The target is a RapZ C-terminal domain-containing protein from Gammaproteobacteria: MTLTVESFGFKGGVPLDADIVFDVRCLPNPYWDPRLRSATGREPSIVAFLEQYPLVGEMLDDIIGWMERWLPAYRSSHRSYLTVAIGCTGGQHRSVYLAERLAHHLAQQQPDVRLRHRELGIHTPVSPSPQEAQGKPECKEP

The starting binder is an 82-residue minibinder: SRLREQFDRIFDLAIESEDEEDAGEEVQEIIEEILEENSKEELKAEIENKKEEYEEKYADNEFVLVQLEVMFNVLEAMVEAL

In silico complex, binder last:
Amino acid sequence: MTLTVESFGFKGGVPLDADIVFDVRCLPNPYWDPRLRSATGREPSIVAFLEQYPLVGEMLDDIIGWMERWLPAYRSSHRSYLTVAIGCTGGQHRSVYLAERLAHHLAQQQPDVRLRHRELGIHTPVSPSPQEAQGKPECKEP
Amino acid sequence: SRLREQFDRIFDLAIESEDEEDAGEEVQEIIEEILEENSKEELKAEIENKKEEYEEKYADNEFVLVQLEVMFNVLEAMVEAL
């Protein structure tokens, strides 16, 4: 099963291929800080902004927990593809940040994870971190 | 007062806006105005007044309180840089 983790902006509409959608617009919005407006959710300044608010980490943990609980059921259903999409208003900051962390986390646990940032035009496979893969042999990529 | 009305507008945009580009531009314009028109001390006092008002008004809505915290942190950082 190919698992795609996708970030998007609600301004561009919900992706038609999304099987699961998390709306994270309730999270702290970096766009209100004019000093951060031109950055993306991959950049250190946005990461530092979001990580100062415990609610962001709590949302990430809840999304991870939900995905870990239900992914075995989706895999057992013989699906070829599953897309989980995370959306914020513009698709530049909050959704990008969370999609990065979710994709990298799930790639430690299962093969064939892809990351797509729709508004950034990024679509890439995600590999386990070498350090984490070494510490968790049962999570090695196939 | 003009300062109070300007603060009310900033926080209304932070809570209610669906179009963050337009709202963010308006917020930035208002912040620039209040930094030019008021002393550091006046701005600090109004920030504290708004904190008390909104912590009471939204006491049972932690998600709105977090959005307000973001705007307070932005305002405090910009006022401190004066």

The target's site centers on Tyr31, Trp32 and Pro34, with Arg35 and Arg37 nearby. Pro28, Phe49, Tyr53 and Leu55 offer more nonpolar surface, while Lys11, Asn29, Thr89 and Arg94 offer polar partners. The binder meets them mainly with helices 2 and 4.

Every structure and binding effect here is a prediction, and nothing has been measured. Each design makes swaps in the baseline, the best binder so far.

## Positions 13 and 67

What happens with L13D and Q67F? Binder Leu13 grazes the target's Trp32, and Gln67 hydrogen-bonds to the backbone of its Cys26.

Predicted affinity falls, and the binder cannot be placed reliably. Phenylalanine cannot make that hydrogen bond, and aspartate puts charge in a nonpolar position, so either could be responsible.

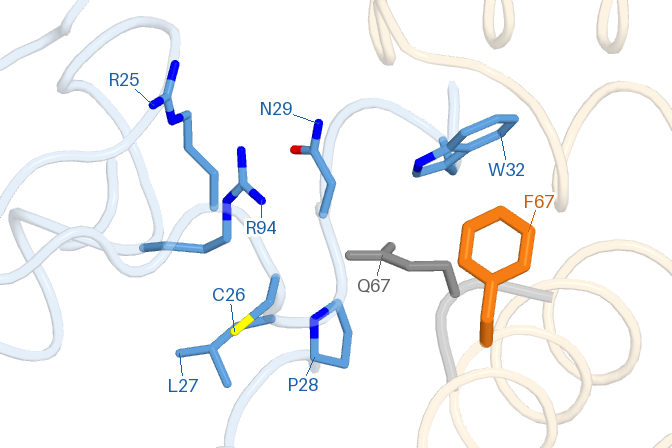
Q67F near the target's Cys26 and Pro28, with the old side chain gray, the new one orange and target residues blue. The close-ups each come from a single predicted structure, whose polar contacts are dashed; the discussion ignores those that don't recur across predictions.

## Positions 14 and 67

How about A14V with Q67D? Binder Ala14 only brushes the target's Trp32, and Gln67 has its bond to the target's backbone.

Predicted affinity holds about level. Val14 now rests against Trp32, while Asp67 merely skims the target's Leu27, Pro28 and Asn29. The bond may be dispensable, or the added packing may offset its loss.

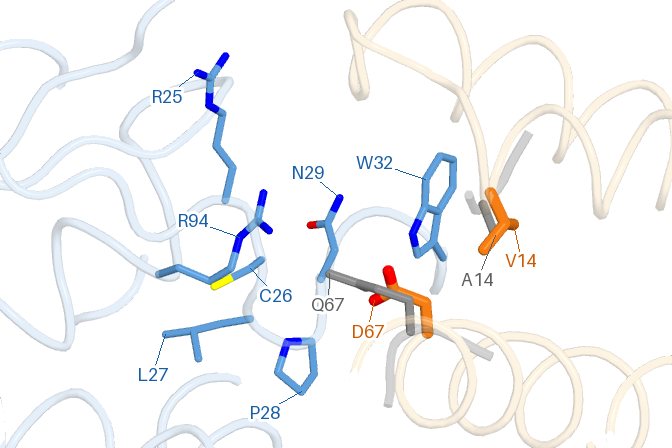
Q67D and A14V with the target's Cys26 to Asn29 and Trp32.

## Positions 25 and 62

Do E25G and E62M make a difference? These binder glutamates have only faint contact with the target's Arg37 and Leu55, respectively.

The calculation shows no real preference. Met62 lies against Leu55, and the backbone of binder Glu20 and Glu21 bonds to the target's Tyr31. Glycine's cost to helix stability may cancel these gains.

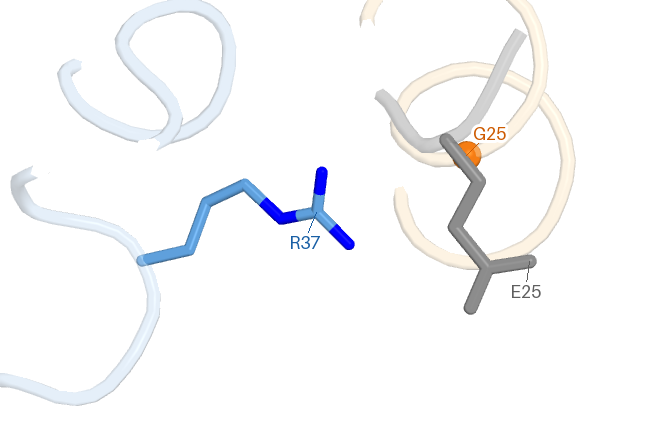
E25G beside the target's Arg37.

## Positions 20 and 24

What follows from E20P and G24N? Binder Glu20 hydrogen-bonds to the target's Asn29 and forms a salt bridge with its Arg94. The backbone of binder Gly24 bonds to the target's Arg37.

Little changes in predicted affinity. Pro20 gives up the polar links but leans on the target's Tyr31, Trp32 and Thr89. Asn24 meets Tyr31 and bonds to Arg37, perhaps compensating.

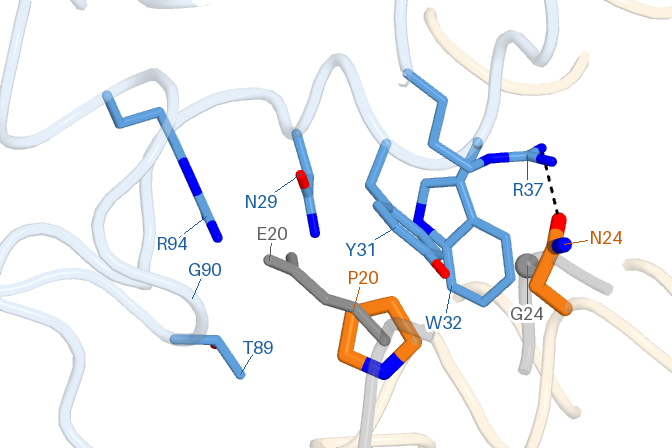
E20P and G24N among the target's Asn29, Tyr31, Arg37 and Arg94.

## Positions 14 and 78

What if A14V comes with M78F? Binder Ala14 is just within reach of the target's Trp32, and Met78 sits against its Pro34.

Predicted affinity rises, and this becomes the baseline. Val14 meets Trp32, and Phe78 covers both Pro34 and the target's Arg35. A flat ring plausibly suits proline and arginine surfaces, though the swaps share the credit.

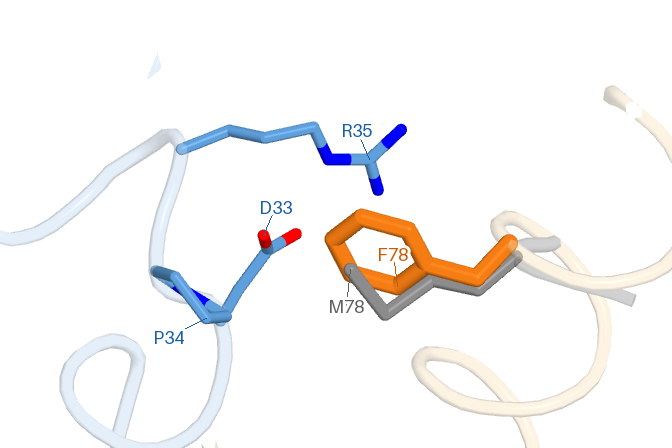
M78F beside the target's Pro34 and Arg35.

## Positions 28 and 74

How do the aromatic swaps Q28Y and V74F fare? Binder Gln28 touches the target's Pro34 and hydrogen-bonds to its Arg37, while Val74 contacts its Asp33.

The calculation disfavors them. Tyr28 touches both partners without the bond, Phe74 reaches Pro34, and binder Val70 loses the target's Trp32. The rings may be crowding the interface.

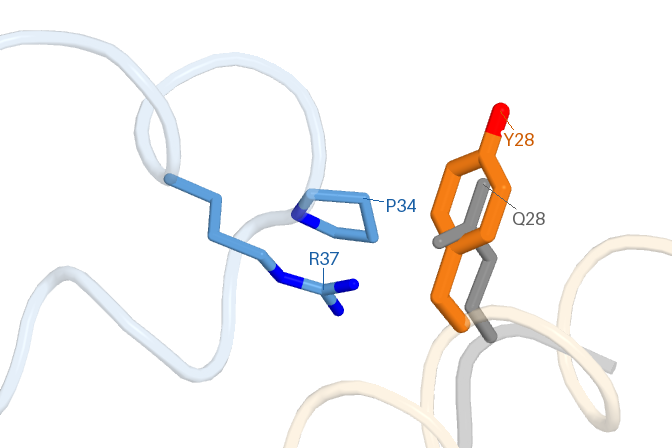
Q28Y with the target's Pro34 and Arg37.

## Positions 69 and 74

Where do E69T and V74T lead? Binder Glu69 lies along the target's Tyr53, and Val74 against its Asp33.

Predicted affinity stays about where it was. Thr69 hardly reaches Tyr53, suggesting that contact matters little. Thr74 keeps Asp33, probably because threonine is shaped much like valine.

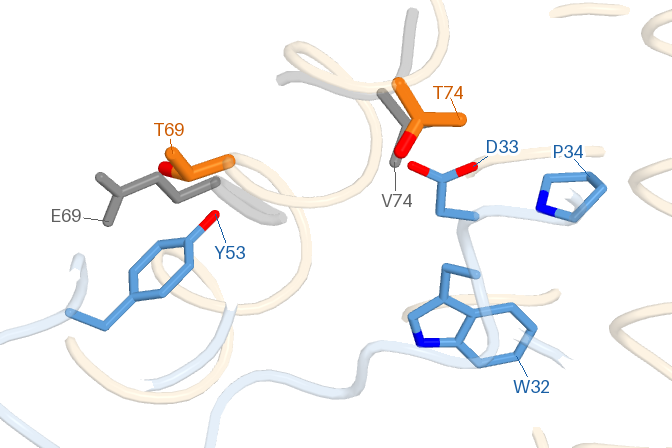
V74T and E69T with the target's Trp32, Asp33 and Tyr53.

## Positions 14 and 78 again

What do V14L and F78S do? Binder Val14 contacts the target's Trp32, and Phe78 spans its Pro34 and Arg35.

The pair is neither favored nor disfavored by the calculation. Leu14 keeps Trp32, Ser78 makes no lasting contact, and binder Glu25 gains a bond to the target's Tyr31. The ring is evidently replaceable here, perhaps because other contacts make up for it.

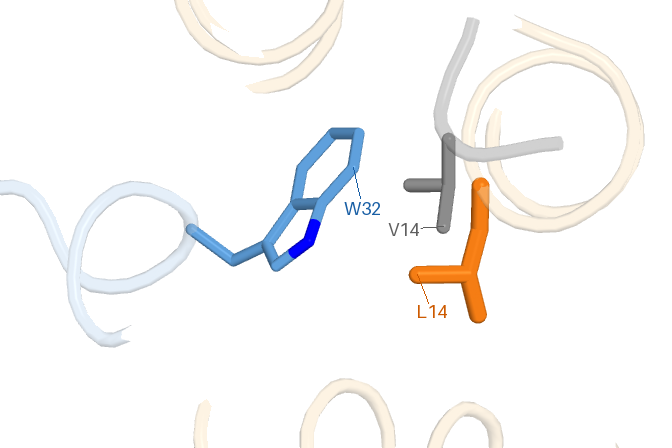
V14L against the target's Trp32.

## Positions 25 and 70

What is the effect of E25R and V70F? Binder Glu25 grazes the target's Arg37, while Val70 nestles among its Pro28, Trp32, Phe49 and Tyr53.

Predicted affinity falls sharply, and no dependable binding arrangement emerges. Phenylalanine may overfill the space valine occupies, and the new arginine may repel Arg37. The design cannot separate these causes.

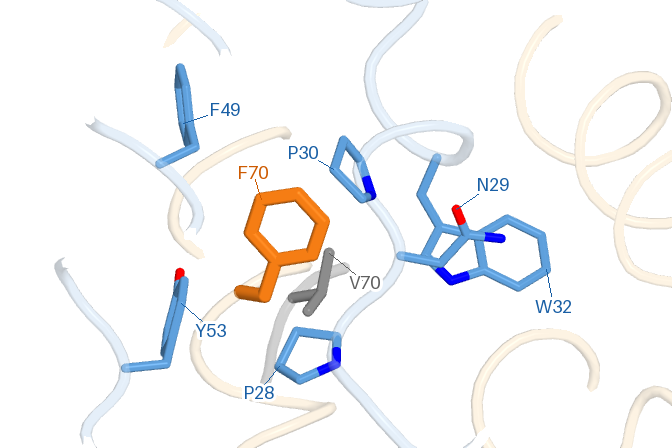
V70F among the target's Pro28, Trp32, Phe49 and Tyr53.

## Positions 21 and 24

And E21Q with G24A? Binder Glu21 forms a salt bridge with the target's Lys11 and touches its Tyr31. Gly24 offers only its backbone bond to the target's Arg37.

The calculation strongly favors this design, making it the baseline. Gln21 hydrogen-bonds to Lys11 and lies against the target's Tyr31 and Thr89. Ala24 keeps the backbone bond and adds contact with the target's Tyr31 and Trp32, while binder Glu25 bonds to Tyr31. A closer fit around these rings, and a helix steadied by alanine, probably both contribute.

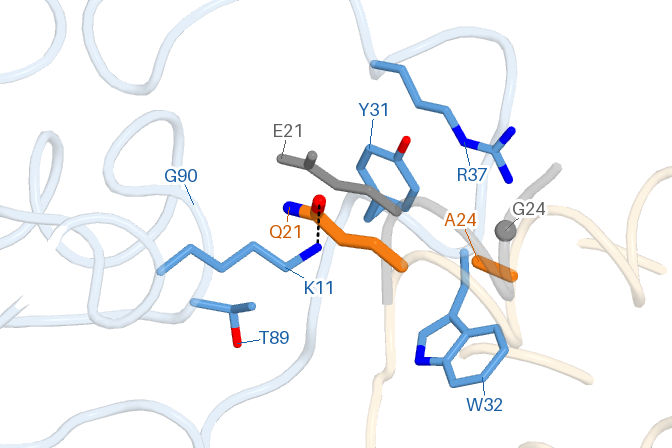
E21Q and G24A with the target's Lys11, Tyr31, Trp32, Arg37 and Thr89.

## Positions 13 and 77

What comes of L13Y and A77S? Binder Leu13 and Ala77 only skim the target's Trp32 and Arg35, respectively.

Predicted affinity rises, and both swaps enter the baseline. Tyr13 remains marginal, but the hydroxyl of Ser77 hydrogen-bonds to Arg35. That bond is the likeliest explanation, although serine is never tested alone.

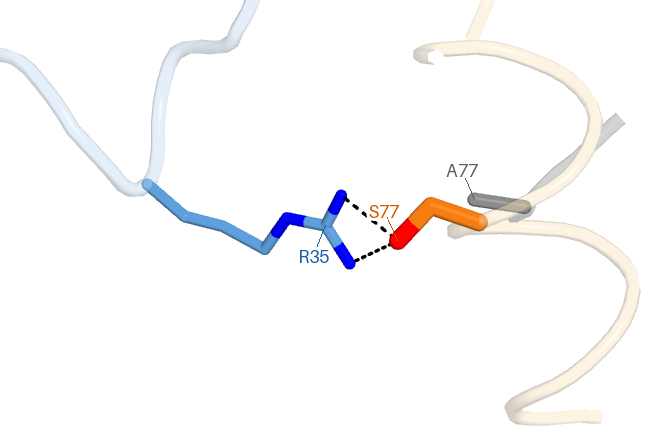
A77S beside the target's Arg35.

## Positions 4 and 20

How does R4A combine with E20P? Binder Arg4 has no lasting target contact. Glu20 now bonds to the target's Asn29 and Thr89 and pairs with its Arg94.

Predicted affinity falls steeply. Ala4 also stays clear of the target, while Pro20 trades the polar links for contact with the target's Tyr31 and Trp32. Binder Gln21 loses Thr89, and Glu25 its bond to Tyr31. The earlier E20P design had Asn24 and a different baseline, so proline's cost may depend on its neighbors.

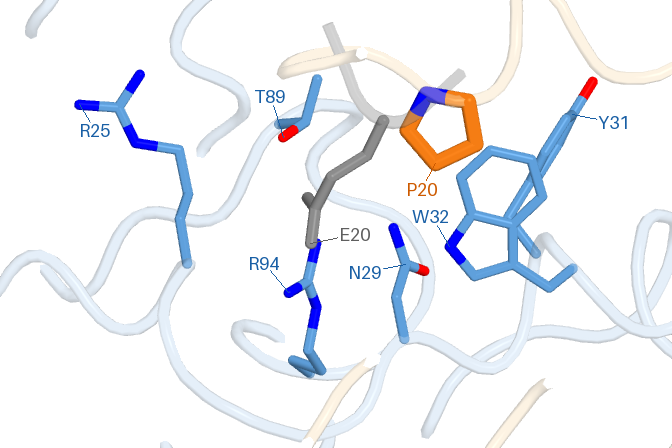
E20P near the target's Asn29, Thr89 and Arg94.

## Positions 27 and 73

What about V27L and N73V? Binder Val27 rests on the target's Trp32, and Asn73 hydrogen-bonds to its Tyr53.

The pair is heavily disfavored by the calculation. Leu27 still meets Trp32, but Val73 loses Tyr53, as does binder Glu69. The missing hydrogen bond is a plausible cause, though the larger leucine could also shift the fit.

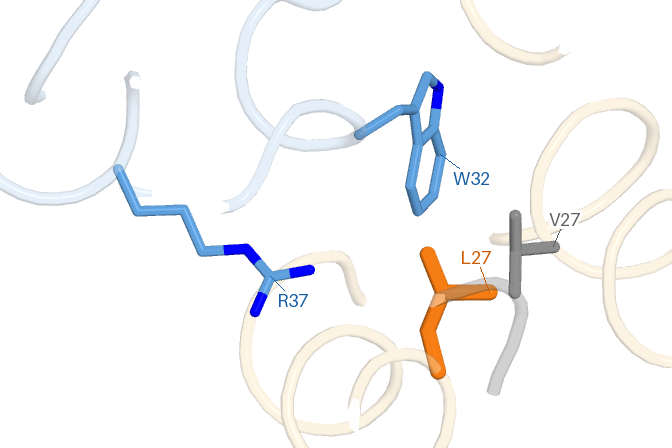
V27L with the target's Trp32 and Arg37.

## Positions 20 and 28

Does E20P behave differently alongside Q28S? Binder Glu20 links to the target's Asn29, Thr89 and Arg94, and Gln28 to its Pro34 and Arg37.

Again, predicted affinity falls a long way. Ser28 keeps a bond to Arg37 but loses Pro34, and Pro20 makes only packing contacts, with the target's Asn29 and Trp32. The repeated loss suggests this baseline relies on Glu20's polar links.

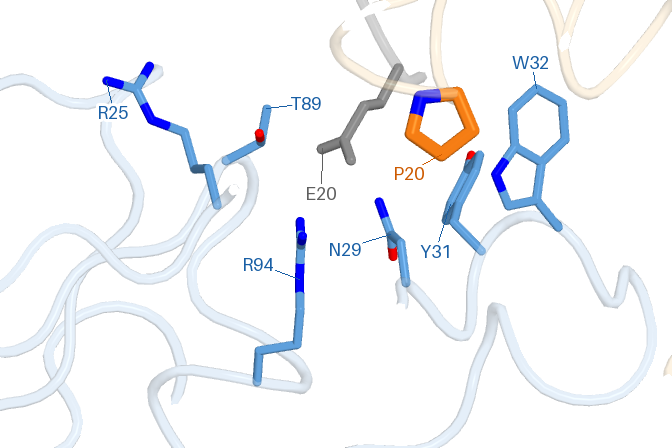
E20P with the target's Asn29, Trp32 and Arg94.

## Another pairing at 14 and 78

How are V14I and F78E received? Binder Val14 touches the target's Trp32, and Phe78 covers its Pro34 and Arg35.

The calculation strongly disfavors them. Ile14 keeps Trp32, but Glu78 finds no stable partner, and binder Ala24 loses its bond to the target's Arg37. Since Ser78 was tolerated earlier, losing the ring may not be the whole story. Negative charge near the target's Asp33 could add a penalty.

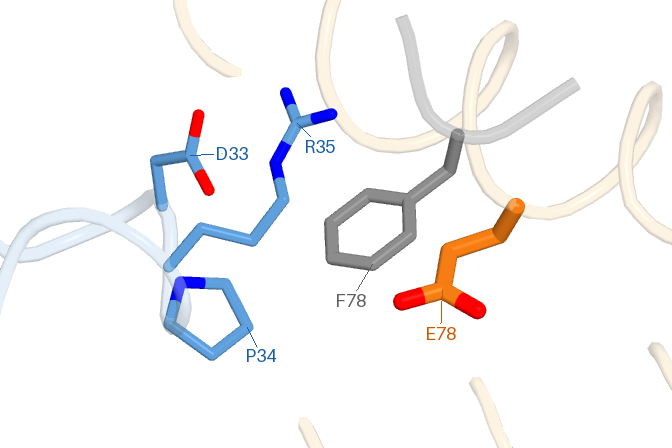
F78E near the target's Asp33, Pro34 and Arg35.

## Positions 24 and 25

What results from A24P and E25W? Binder Ala24 contacts the target's Tyr31, Trp32 and Arg37, and Glu25 bonds to Tyr31.

There is a large fall in predicted affinity. Pro24 retains only Tyr31, and Trp25 scarcely engages the target. Binder Glu20 and Gln21 also lose hydrogen bonds, consistent with proline distorting helix 2.

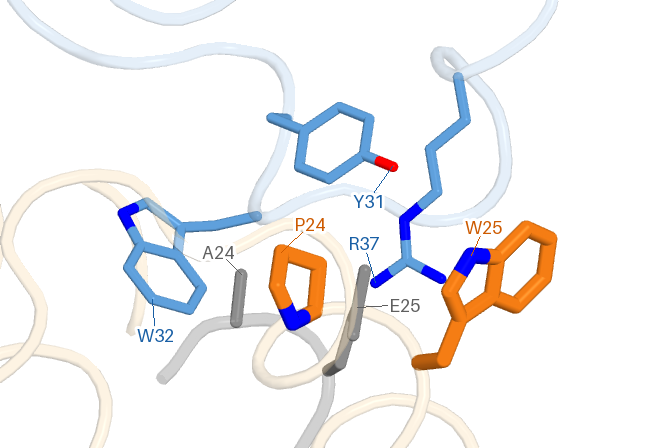
A24P and E25W with the target's Tyr31, Trp32 and Arg37.

## Positions 28 and 78

What do Q28E and F78I bring? Binder Gln28 bonds to the target's Arg37, and both it and Phe78 touch the target's Pro34. Phe78 also covers its Arg35.

Predicted affinity falls markedly. Glu28 gains a salt bridge with Arg37, but Ile78 only grazes Arg35, and binder Val70 loses the target's Phe49. A poorer fit along helix 4 may outweigh the charge pair, though the contacts leave the size of the drop unexplained.

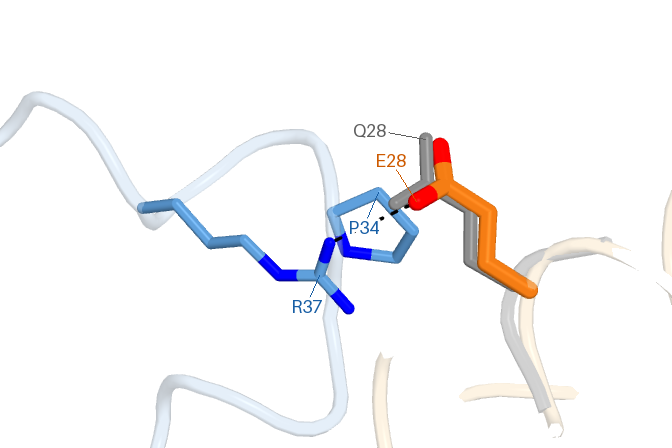
Q28E with the target's Pro34 and Arg37.

## What this target wants

The best design carries L13Y, A14V, E21Q, G24A, A77S and M78F, and its predicted affinity is far above the start's: SRLREQFDRIFDYVIESEDEQDAAEEVQEIIEEILEENSKEELKAEIENKKEEYEEKYADNEFVLVQLEVMFNVLESFVEAL

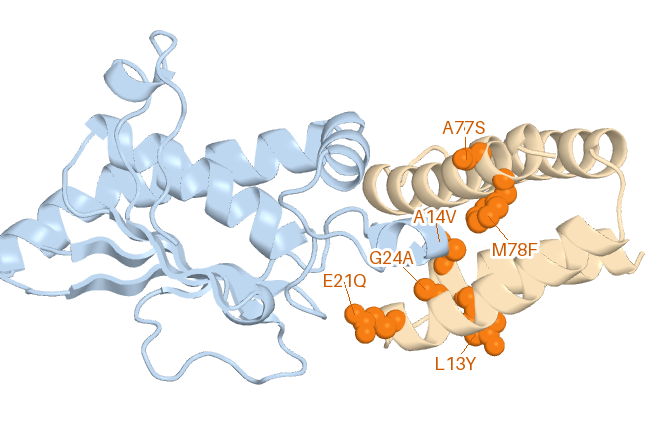
The final complex, with the target pale blue, the binder pale orange and the changed side chains as orange spheres.

The predictions favor surrounding the target's Trp32 with modest nonpolar side chains: binder Val14, Ala23, Ala24, Val27, Val70, Met71 and Val74. Leucine at 14 and threonine at 74 appear tolerable. Phe78 suits the target's Pro34 and Arg35, though it may not be essential.

Around this core, they favor polar partners for the target's side chains: binder Glu20 for Asn29, Thr89 and Arg94, Gln21 for Lys11, Glu25 for Tyr31, Gln28 for Arg37, Asn73 for Tyr53 and Ser77 for Arg35.

They argue against aromatic rings at binder positions 28, 67, 70 and 74, proline at 24 or, in the final setting, at 20, glutamate or isoleucine at 78, and losing the hydrogen bond at 73. Because every swap came with a partner, each of these preferences remains an inference.